Side-chain swaps in a minibinder against ribosomal protein L7Ae

The starting design was a helical minibinder of 92 residues, modelled with its first two helices against ribosomal protein L7Ae from Pseudobutyrivibrio.

Target sequence: MAVDKGLNMISMAMKAGRLVSGEFACEQAIKDGVGELCIVATDASDNTKKSFSNSCEFYDVKYVEYGTKESLGHAIGKEYRASIVVCDENLSLSILDKILK

Starting binder sequence: MEELEREIERVLKRLARPLKKLKDDPEKAREIKRSLVNFFSGYASKEELKEILAEIKDSVLSAFREAAEESPLAREVAEAFEELLREYEEAR

Backbone model:
């Protein structure tokens, strides 16, 4: 029963077309007003964390550090991903509920 | 069409939020202006967007005008939005 419900919901957001990943796409979603929740892997570089944290603070996007590059990548069908942005308000709140418990 | 109107209203109001934090940072002002231009450019039918904007105009303008009081740069960005909105209200 070692099911990570946060990662499962991230997978569902990707399948629904409500998630972007990769540094450029994530920054664009944050700046364009469509990003609701930015998730950065806990093993991402300090520069990556600082960059996304600062952008999220300015553009009023929710920011959390969660998972690893491997686990985030796997959840969305990739090998590794340092960052993702969820672009749906309801999904972002549901994901936060699962990962902040 | 109600869901699309709500989504468009939400995105535009979110683009107004950073103006409240915009002080003396011209690069950030340009970033927000670019996001506004990209938003309007992303729609295939200007006529459809025009109808939607007419329904949500007062609510969105209120958000930008309130944020514009924060600084001269915030006012410049809000004015750029109003100019874009006028262009789309007059599009054919």
């Amino acid at each position: 029963m070692a099911v990570d419900k946060g990662l499962n919901m991230i997978s569902m957001a990707m399948k629904a077309g409500r998630l972007v990943s990769g540094e450029f796409a994530c920054e664009q979603a944050i700046k364009d007003g469509v990003g609701e929740l930015c998730i950065v892997a806990t093993d991402a570089s300090d520069n990556t964390k600082k960059s996304f944290s600062n952008s999220c603070e300015f553009y009023d996007v929710k920011y959390v550090e969660y998972g690893t590059k491997e686990s985030l990548g796997h959840a969305i069908g990739k090998e590794y991903r340092a960052s993702i942005v969820v672009c749906d308000e309801n999904l972002s709140l549901s994901i936060l509920d699962k990962i902040l418990k | 069409m109600e869901e699309l109107e709500r989504e468009i209203e939400r995105v535009l109001k979110r683009l107004a939020r950073p103006l409240k934090k915009l002080k003396d940072d011209p690069e950030k002002a340009r970033e927000i202006k670019r996001s506004l231009v990209n938003f309007f450019s992303g729609y295939a039918s200007k006529e459809e967007l025009k109808e939607i904007l007419a329904e949500i105009k007062d609510s969105v303008l209120s958000a930008f005008r309130e944020a514009a009081e924060e600084s001269p740069l915030a006012r410049e960005v809000a004015e750029a939005f109003e100019e874009l909105l006028r262009e789309y209200e007059e599009a054919r």

All structures and binding effects described here were predicted by computation, and none was measured.

Along binder helix 1, R10 and R14 formed salt bridges with target E36, and R17 formed one with target D60. Binder V11 and L15 covered the target stretch from D32 to V34. Target F58, on a helix, was surrounded by binder P18, K21, K28 and I32. From helix 2, binder E31 and S35 made polar contacts with target K31, D32 and Y59. Each mutant was made from, and compared with, the best design so far, called the parent.

1. The S35Q/F39V mutant was predicted to bind the target far worse, and the parent was kept. Binder S35 had hydrogen-bonded to target D32 and the backbone of target K31, whereas binder F39 had no steady contact. The mutant could not be placed reliably. Glutamine may have been too long for serine's close-range bonds, although losing the phenylalanine could also have disturbed the binder's fold.

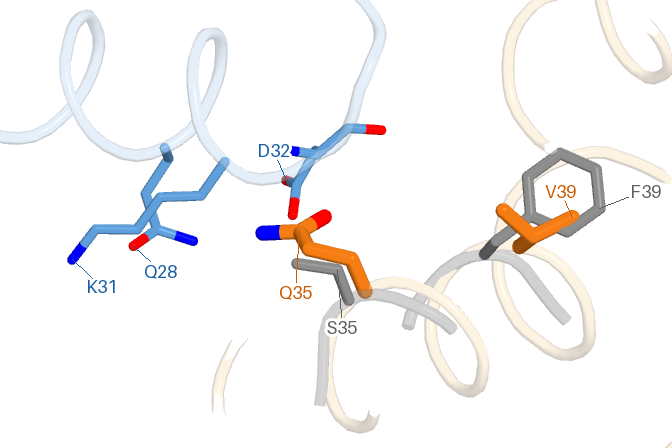
S35Q and F39V laid onto the parent's pose near target Q28, K31 and D32, with old side chains in gray, new ones in orange and target residues in blue. The close-ups each come from a single predicted structure, whose polar contacts are dashed; the discussion ignores those that don't recur across predictions.

2. In silico, R10Y with I32V lowered affinity for the target, so neither swap was kept. Binder Y10 lay against target E36 and E89, but offered E36 a hydrogen bond where arginine had made a salt bridge. Binder V32 still met target F58, while binder S35 lost its bond to target D32. Removing a positive charge beside two glutamates was a plausible cost, though the swaps were not separated.

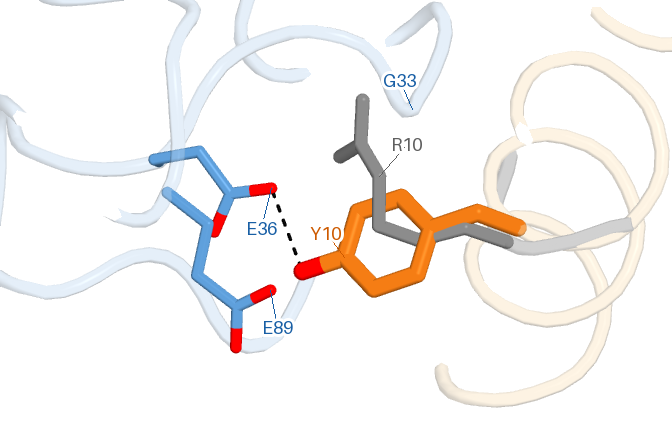
R10Y with target G33, E36 and E89.

3. Following P18M and I32M, the binder was expected to hold the target far less tightly, and the parent stood. Binder P18 had rested against target F58 and Y59, and binder I32 against F58. No dependable arrangement emerged for the mutant. Methionine suits aromatic neighbors in general, but these longer side chains may have crowded the site.

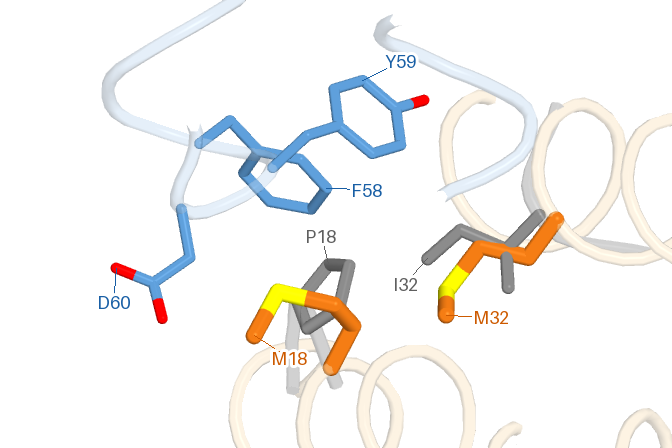
P18M and I32M with target F58, Y59 and D60.

4. The L22Y/E31K mutant bound far worse in the prediction and was discarded. Binder L22 had only grazed target F58, but binder E31 had formed a salt bridge with target K31 and a hydrogen bond with target Y59. The mutant's position was uncertain. Reversing the charge would set lysine against lysine, a likely penalty to which the bulkier tyrosine may have added.

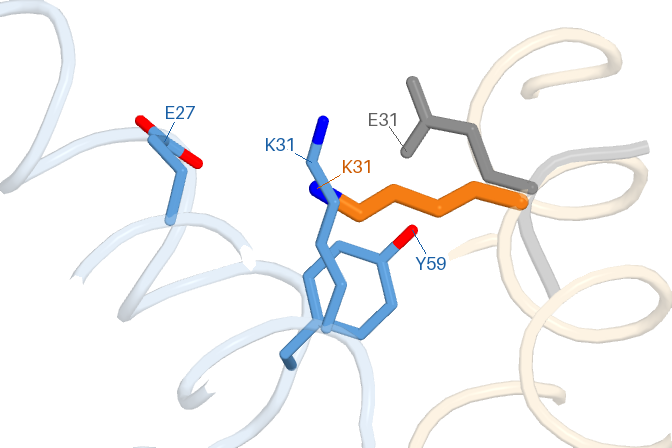
E31K laid onto the parent's pose, with target E27, K31 and Y59.

5. In silico, E3R with E55R raised affinity, and this mutant became the parent. Neither binder glutamate had made a steady contact. The new R3 on helix 1 formed a salt bridge with target D88, despite lying near the like charge of target R18, while R55 on helix 3 remained out of steady contact. Binder R14 lost its bond to the backbone of target G33. The added bridge was the most direct explanation, but both swaps also made the binder more positive, which may have suited this largely acidic site.

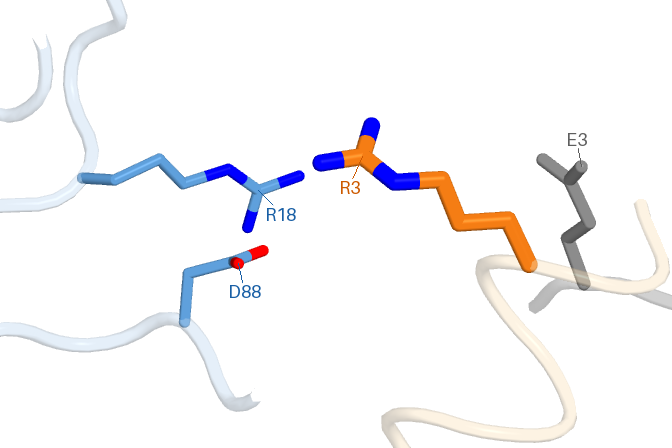
E3R with target R18 and D88.

6. With E7M and K21M, the binder was predicted to bind far less tightly, and the parent was retained. Binder E7 had formed a salt bridge with target R18, though close to acidic target D88. Binder K21 had lain along target F58 and hydrogen-bonded to the backbone of target E57. The mutant had no trustworthy placement. Methionine could imitate lysine's hydrocarbon stem but could replace neither polar interaction, so either swap may have been responsible.

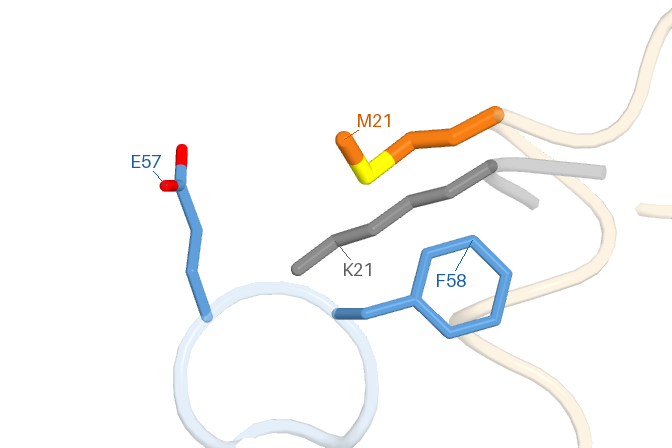
K21M with target E57 and F58.

7. The R14K/P18A mutant was predicted to bind the target better and became the parent. Binder K14 kept the salt bridge to target E36 and the bond to the backbone of target G35, but gave up contacts with target G33 and D60. Binder A18 still touched target F58 and Y59. Nearby, binder L15 shifted from target D32 and G33 toward Y59, binder K21 gained a bond to the backbone of target F58, and binder R17 lost its nonpolar contact with target D60. Alanine favors a helix more than proline does and may have let helix 1 settle better, though its effect was not isolated.

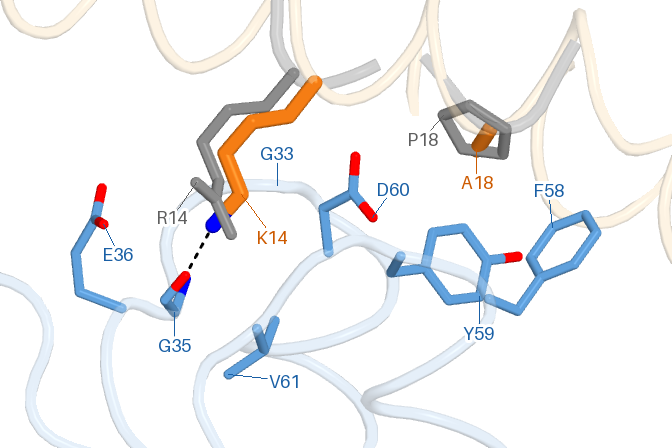
R14K and P18A with target G33, G35, E36, F58, Y59, D60 and V61.

8. In silico, I32V alone left affinity about the same, so the parent kept isoleucine. Binder V32 met target Y59 as well as F58, and binder L22 closed in on F58. Against these gains, binder K21 lost its bond to the F58 backbone and binder S35 its bond to target D32. This tolerance suggested that R10Y had been the costly swap in mutant 2, although the parent had since changed.

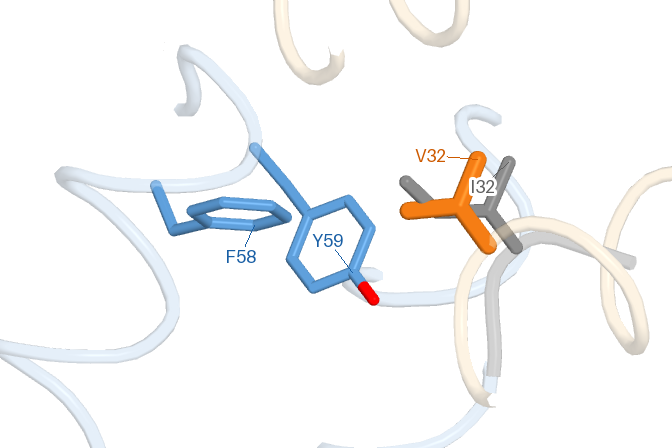
I32V with target F58 and Y59.

9. Following R17N and E31F, the binder was expected to bind far less tightly, and both swaps were dropped. Binder R17 had been paired with target D60, and binder E31 with target K31 and Y59. The model found no convincing way to seat the mutant. Neutral asparagine and phenylalanine could not supply either salt bridge, which probably weakened the hold of both helices.

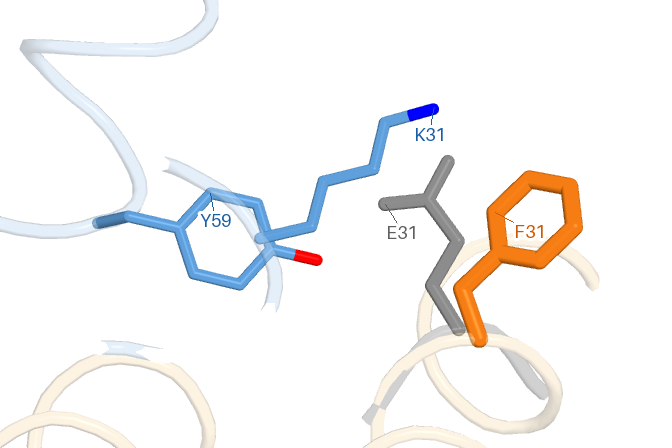
E31F laid onto the parent's pose, with target K31 and Y59.

10. The A18F/S35K mutant was predicted to bind far worse, leaving the parent in place. Binder A18 had fitted against target F58 and Y59, and binder S35 had bonded to target K31 and D32. The resulting complex was too uncertain to interpret. Both swaps put large side chains where small ones had sat, so crowding was a reasonable inference, consistent with mutants 1 and 3.

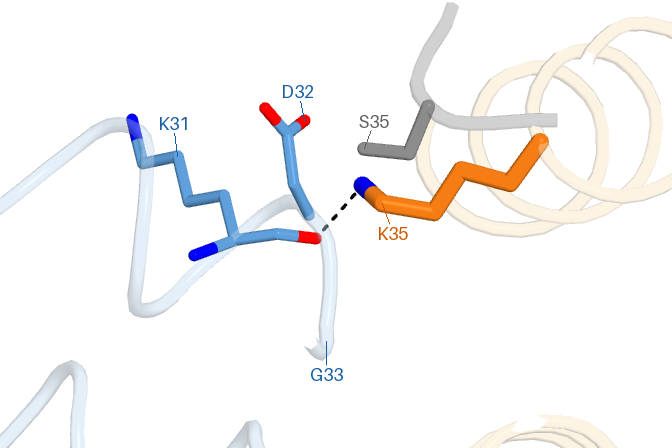
S35K with target K31, D32 and G33.

11. In silico, R10Q with A18K lowered affinity sharply, and the parent was kept. By this stage binder R10 formed salt bridges with both target E36 and E89, despite nearby target K62. The mutant could not be positioned with confidence. Glutamine removed the charge facing those glutamates, while lysine brought length and charge to the spot beside target F58 and Y59. Either could have explained the loss.

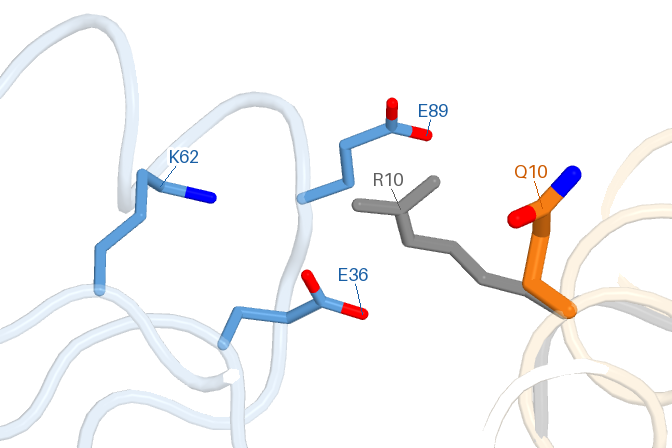
R10Q laid onto the parent's pose, with target E36, K62 and E89.

12. Following V11R, the binder was predicted to bind more tightly, and the mutant became the parent. Like valine, binder R11 lay against target G33 and V34, but it also hydrogen-bonded to the backbone of target D32. Binder K14 gained contact with target G33, and binder N38 gained a bond to D32. This single swap could be credited with the gain. Arginine probably suited the site because its stem covered the loop while its tip reached a backbone oxygen.

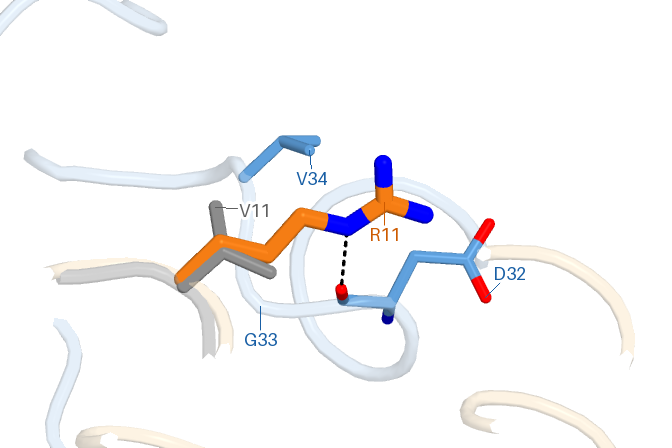
V11R with target D32, G33 and V34.

13. The R17K/E31I mutant bound far worse in the prediction and was set aside. It yielded no reliable binding geometry. Lysine preserved the charge that binder R17 had presented to target D60, though with less reach. Isoleucine could reproduce neither binder E31's salt bridge to target K31 nor its hydrogen bond to target Y59. Together with mutants 4 and 9, this pointed toward the glutamate, without clearing R17K.

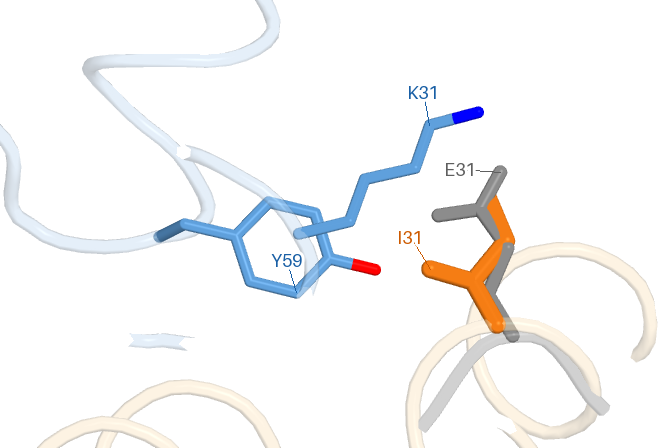
E31I laid onto the parent's pose, with target K31 and Y59.

14. In silico, E7Y with L15M greatly lowered affinity, and the parent remained. Binder Y7 merely brushed target V34, where E7 had formed a salt bridge with target R18. Binder M15 sat against target D32, more firmly than leucine had in the parent, but binder N38 lost its bond to D32. The added contact apparently did not repay the lost polar interactions.

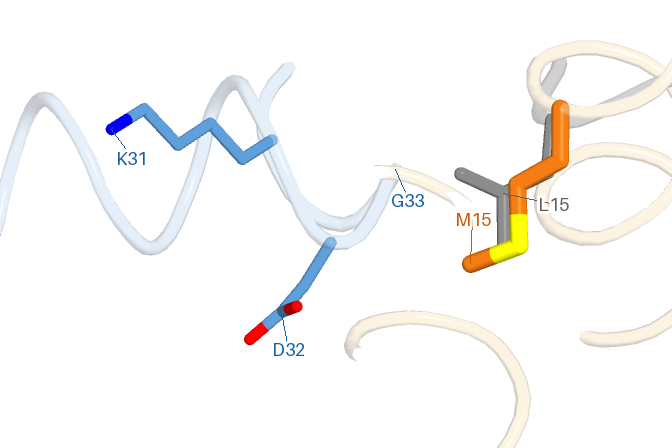
L15M with target K31, D32 and G33.

15. With L15Q and N38S, the binder was expected to bind far less tightly, so neither swap was carried forward. It adopted a different pose, in which Q15 had no steady contact and S38 only skimmed target N90. Binder L15 had touched target K31, D32 and G33 lightly, and binder N38 had bonded to D32. Losing that bond may have mattered, or leucine may have supported the binder's own helices. The contacts did not settle the question.

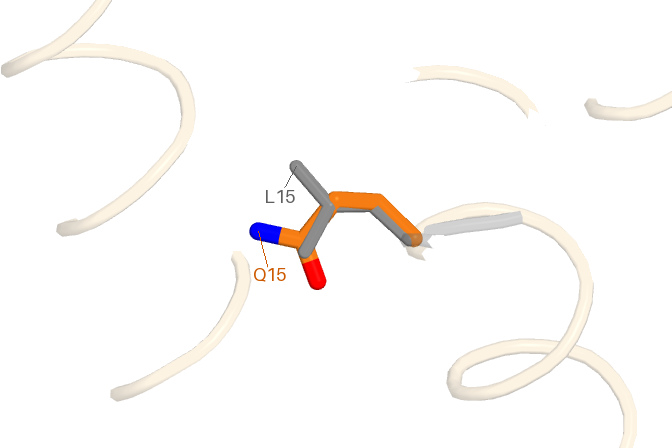
L15Q, with the parent laid onto the new pose and no target residue close enough to draw.

16. The K14R/I32M mutant was predicted to bind about as well, and the parent was retained. Binder R14 kept the salt bridge to target E36, exchanged a backbone bond to target G35 for bonds to target G33 and D60, and touched target Y59. Binder M32 met both target F58 and Y59. Unless the swaps offset each other, both positions tolerated similar chemistry. That hinted that position 18 had driven the outcomes of mutants 3 and 7.

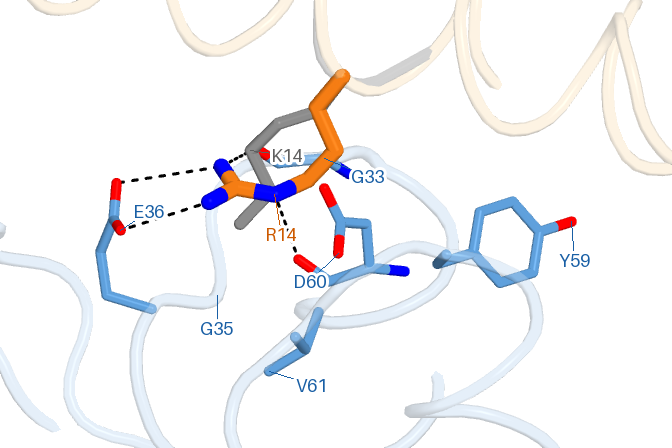
K14R with target G33, G35, E36, Y59, D60 and V61.

17. In silico, R11N with K21H lowered affinity substantially, and the parent stood. Binder N11 still lay against target G33 and V34 but missed the backbone of target D32, and binder N38 also lost its bond to D32. Binder H21 stayed against target F58 without lysine's bonds to the E57 and F58 backbone. Both shorter side chains thus kept surface contact while losing hydrogen bonds, the probable cause of the decline.

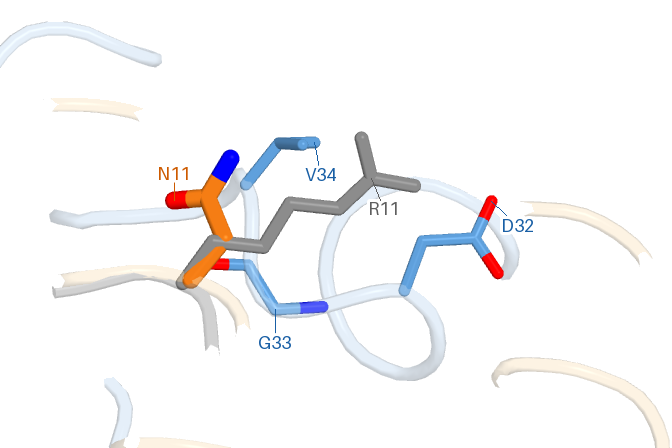
R11N with target D32, G33 and V34.

The best design overall was mutant 12, which carried E3R, V11R, R14K, P18A and E55R. It was predicted to bind far better than the starting design, with a confidently modelled interface.

Final binder sequence: MERLEREIERRLKKLARALKKLKDDPEKAREIKRSLVNFFSGYASKEELKEILARIKDSVLSAFREAAEESPLAREVAEAFEELLREYEEAR

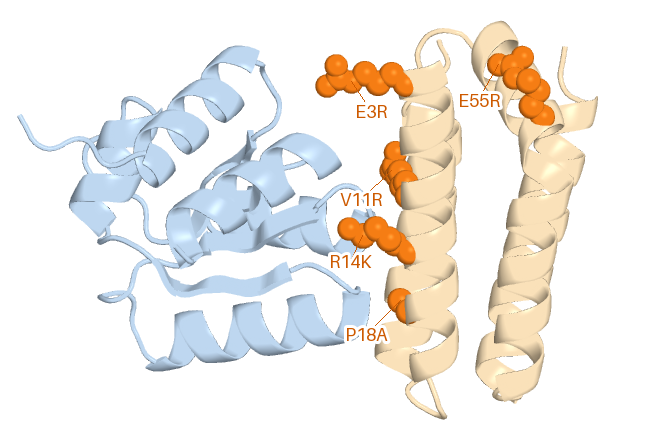
The final complex, with the target in pale blue, the binder in pale orange and side chains that differ from the start as orange spheres.

The predictions favored a helix 1 that matched the target's charges: binder R3 at target D88, R10 at target E36 and E89, lysine or arginine at binder position 14 near E36, and R17 at target D60. Binder E7 and E31 supplied negative charges for target R18 and K31. Long, basic side chains were favored at binder positions 11 and 21, where they could cover the surface and also bond to its backbone. Against target F58 and Y59, the predictions favored a small residue at binder position 18, preferably alanine, and accepted isoleucine, valine or methionine at position 32. Small polar S35 and N38 served target D32, with binder L15 retained nearby.

The changes to avoid were enlarging binder positions 18 or 35, removing the charges at 7, 10, 17 or 31, and giving up the backbone bonds from 11 and 21. Because these were all tested in paired swaps, the predictions supported the overall pattern more firmly than any one restriction.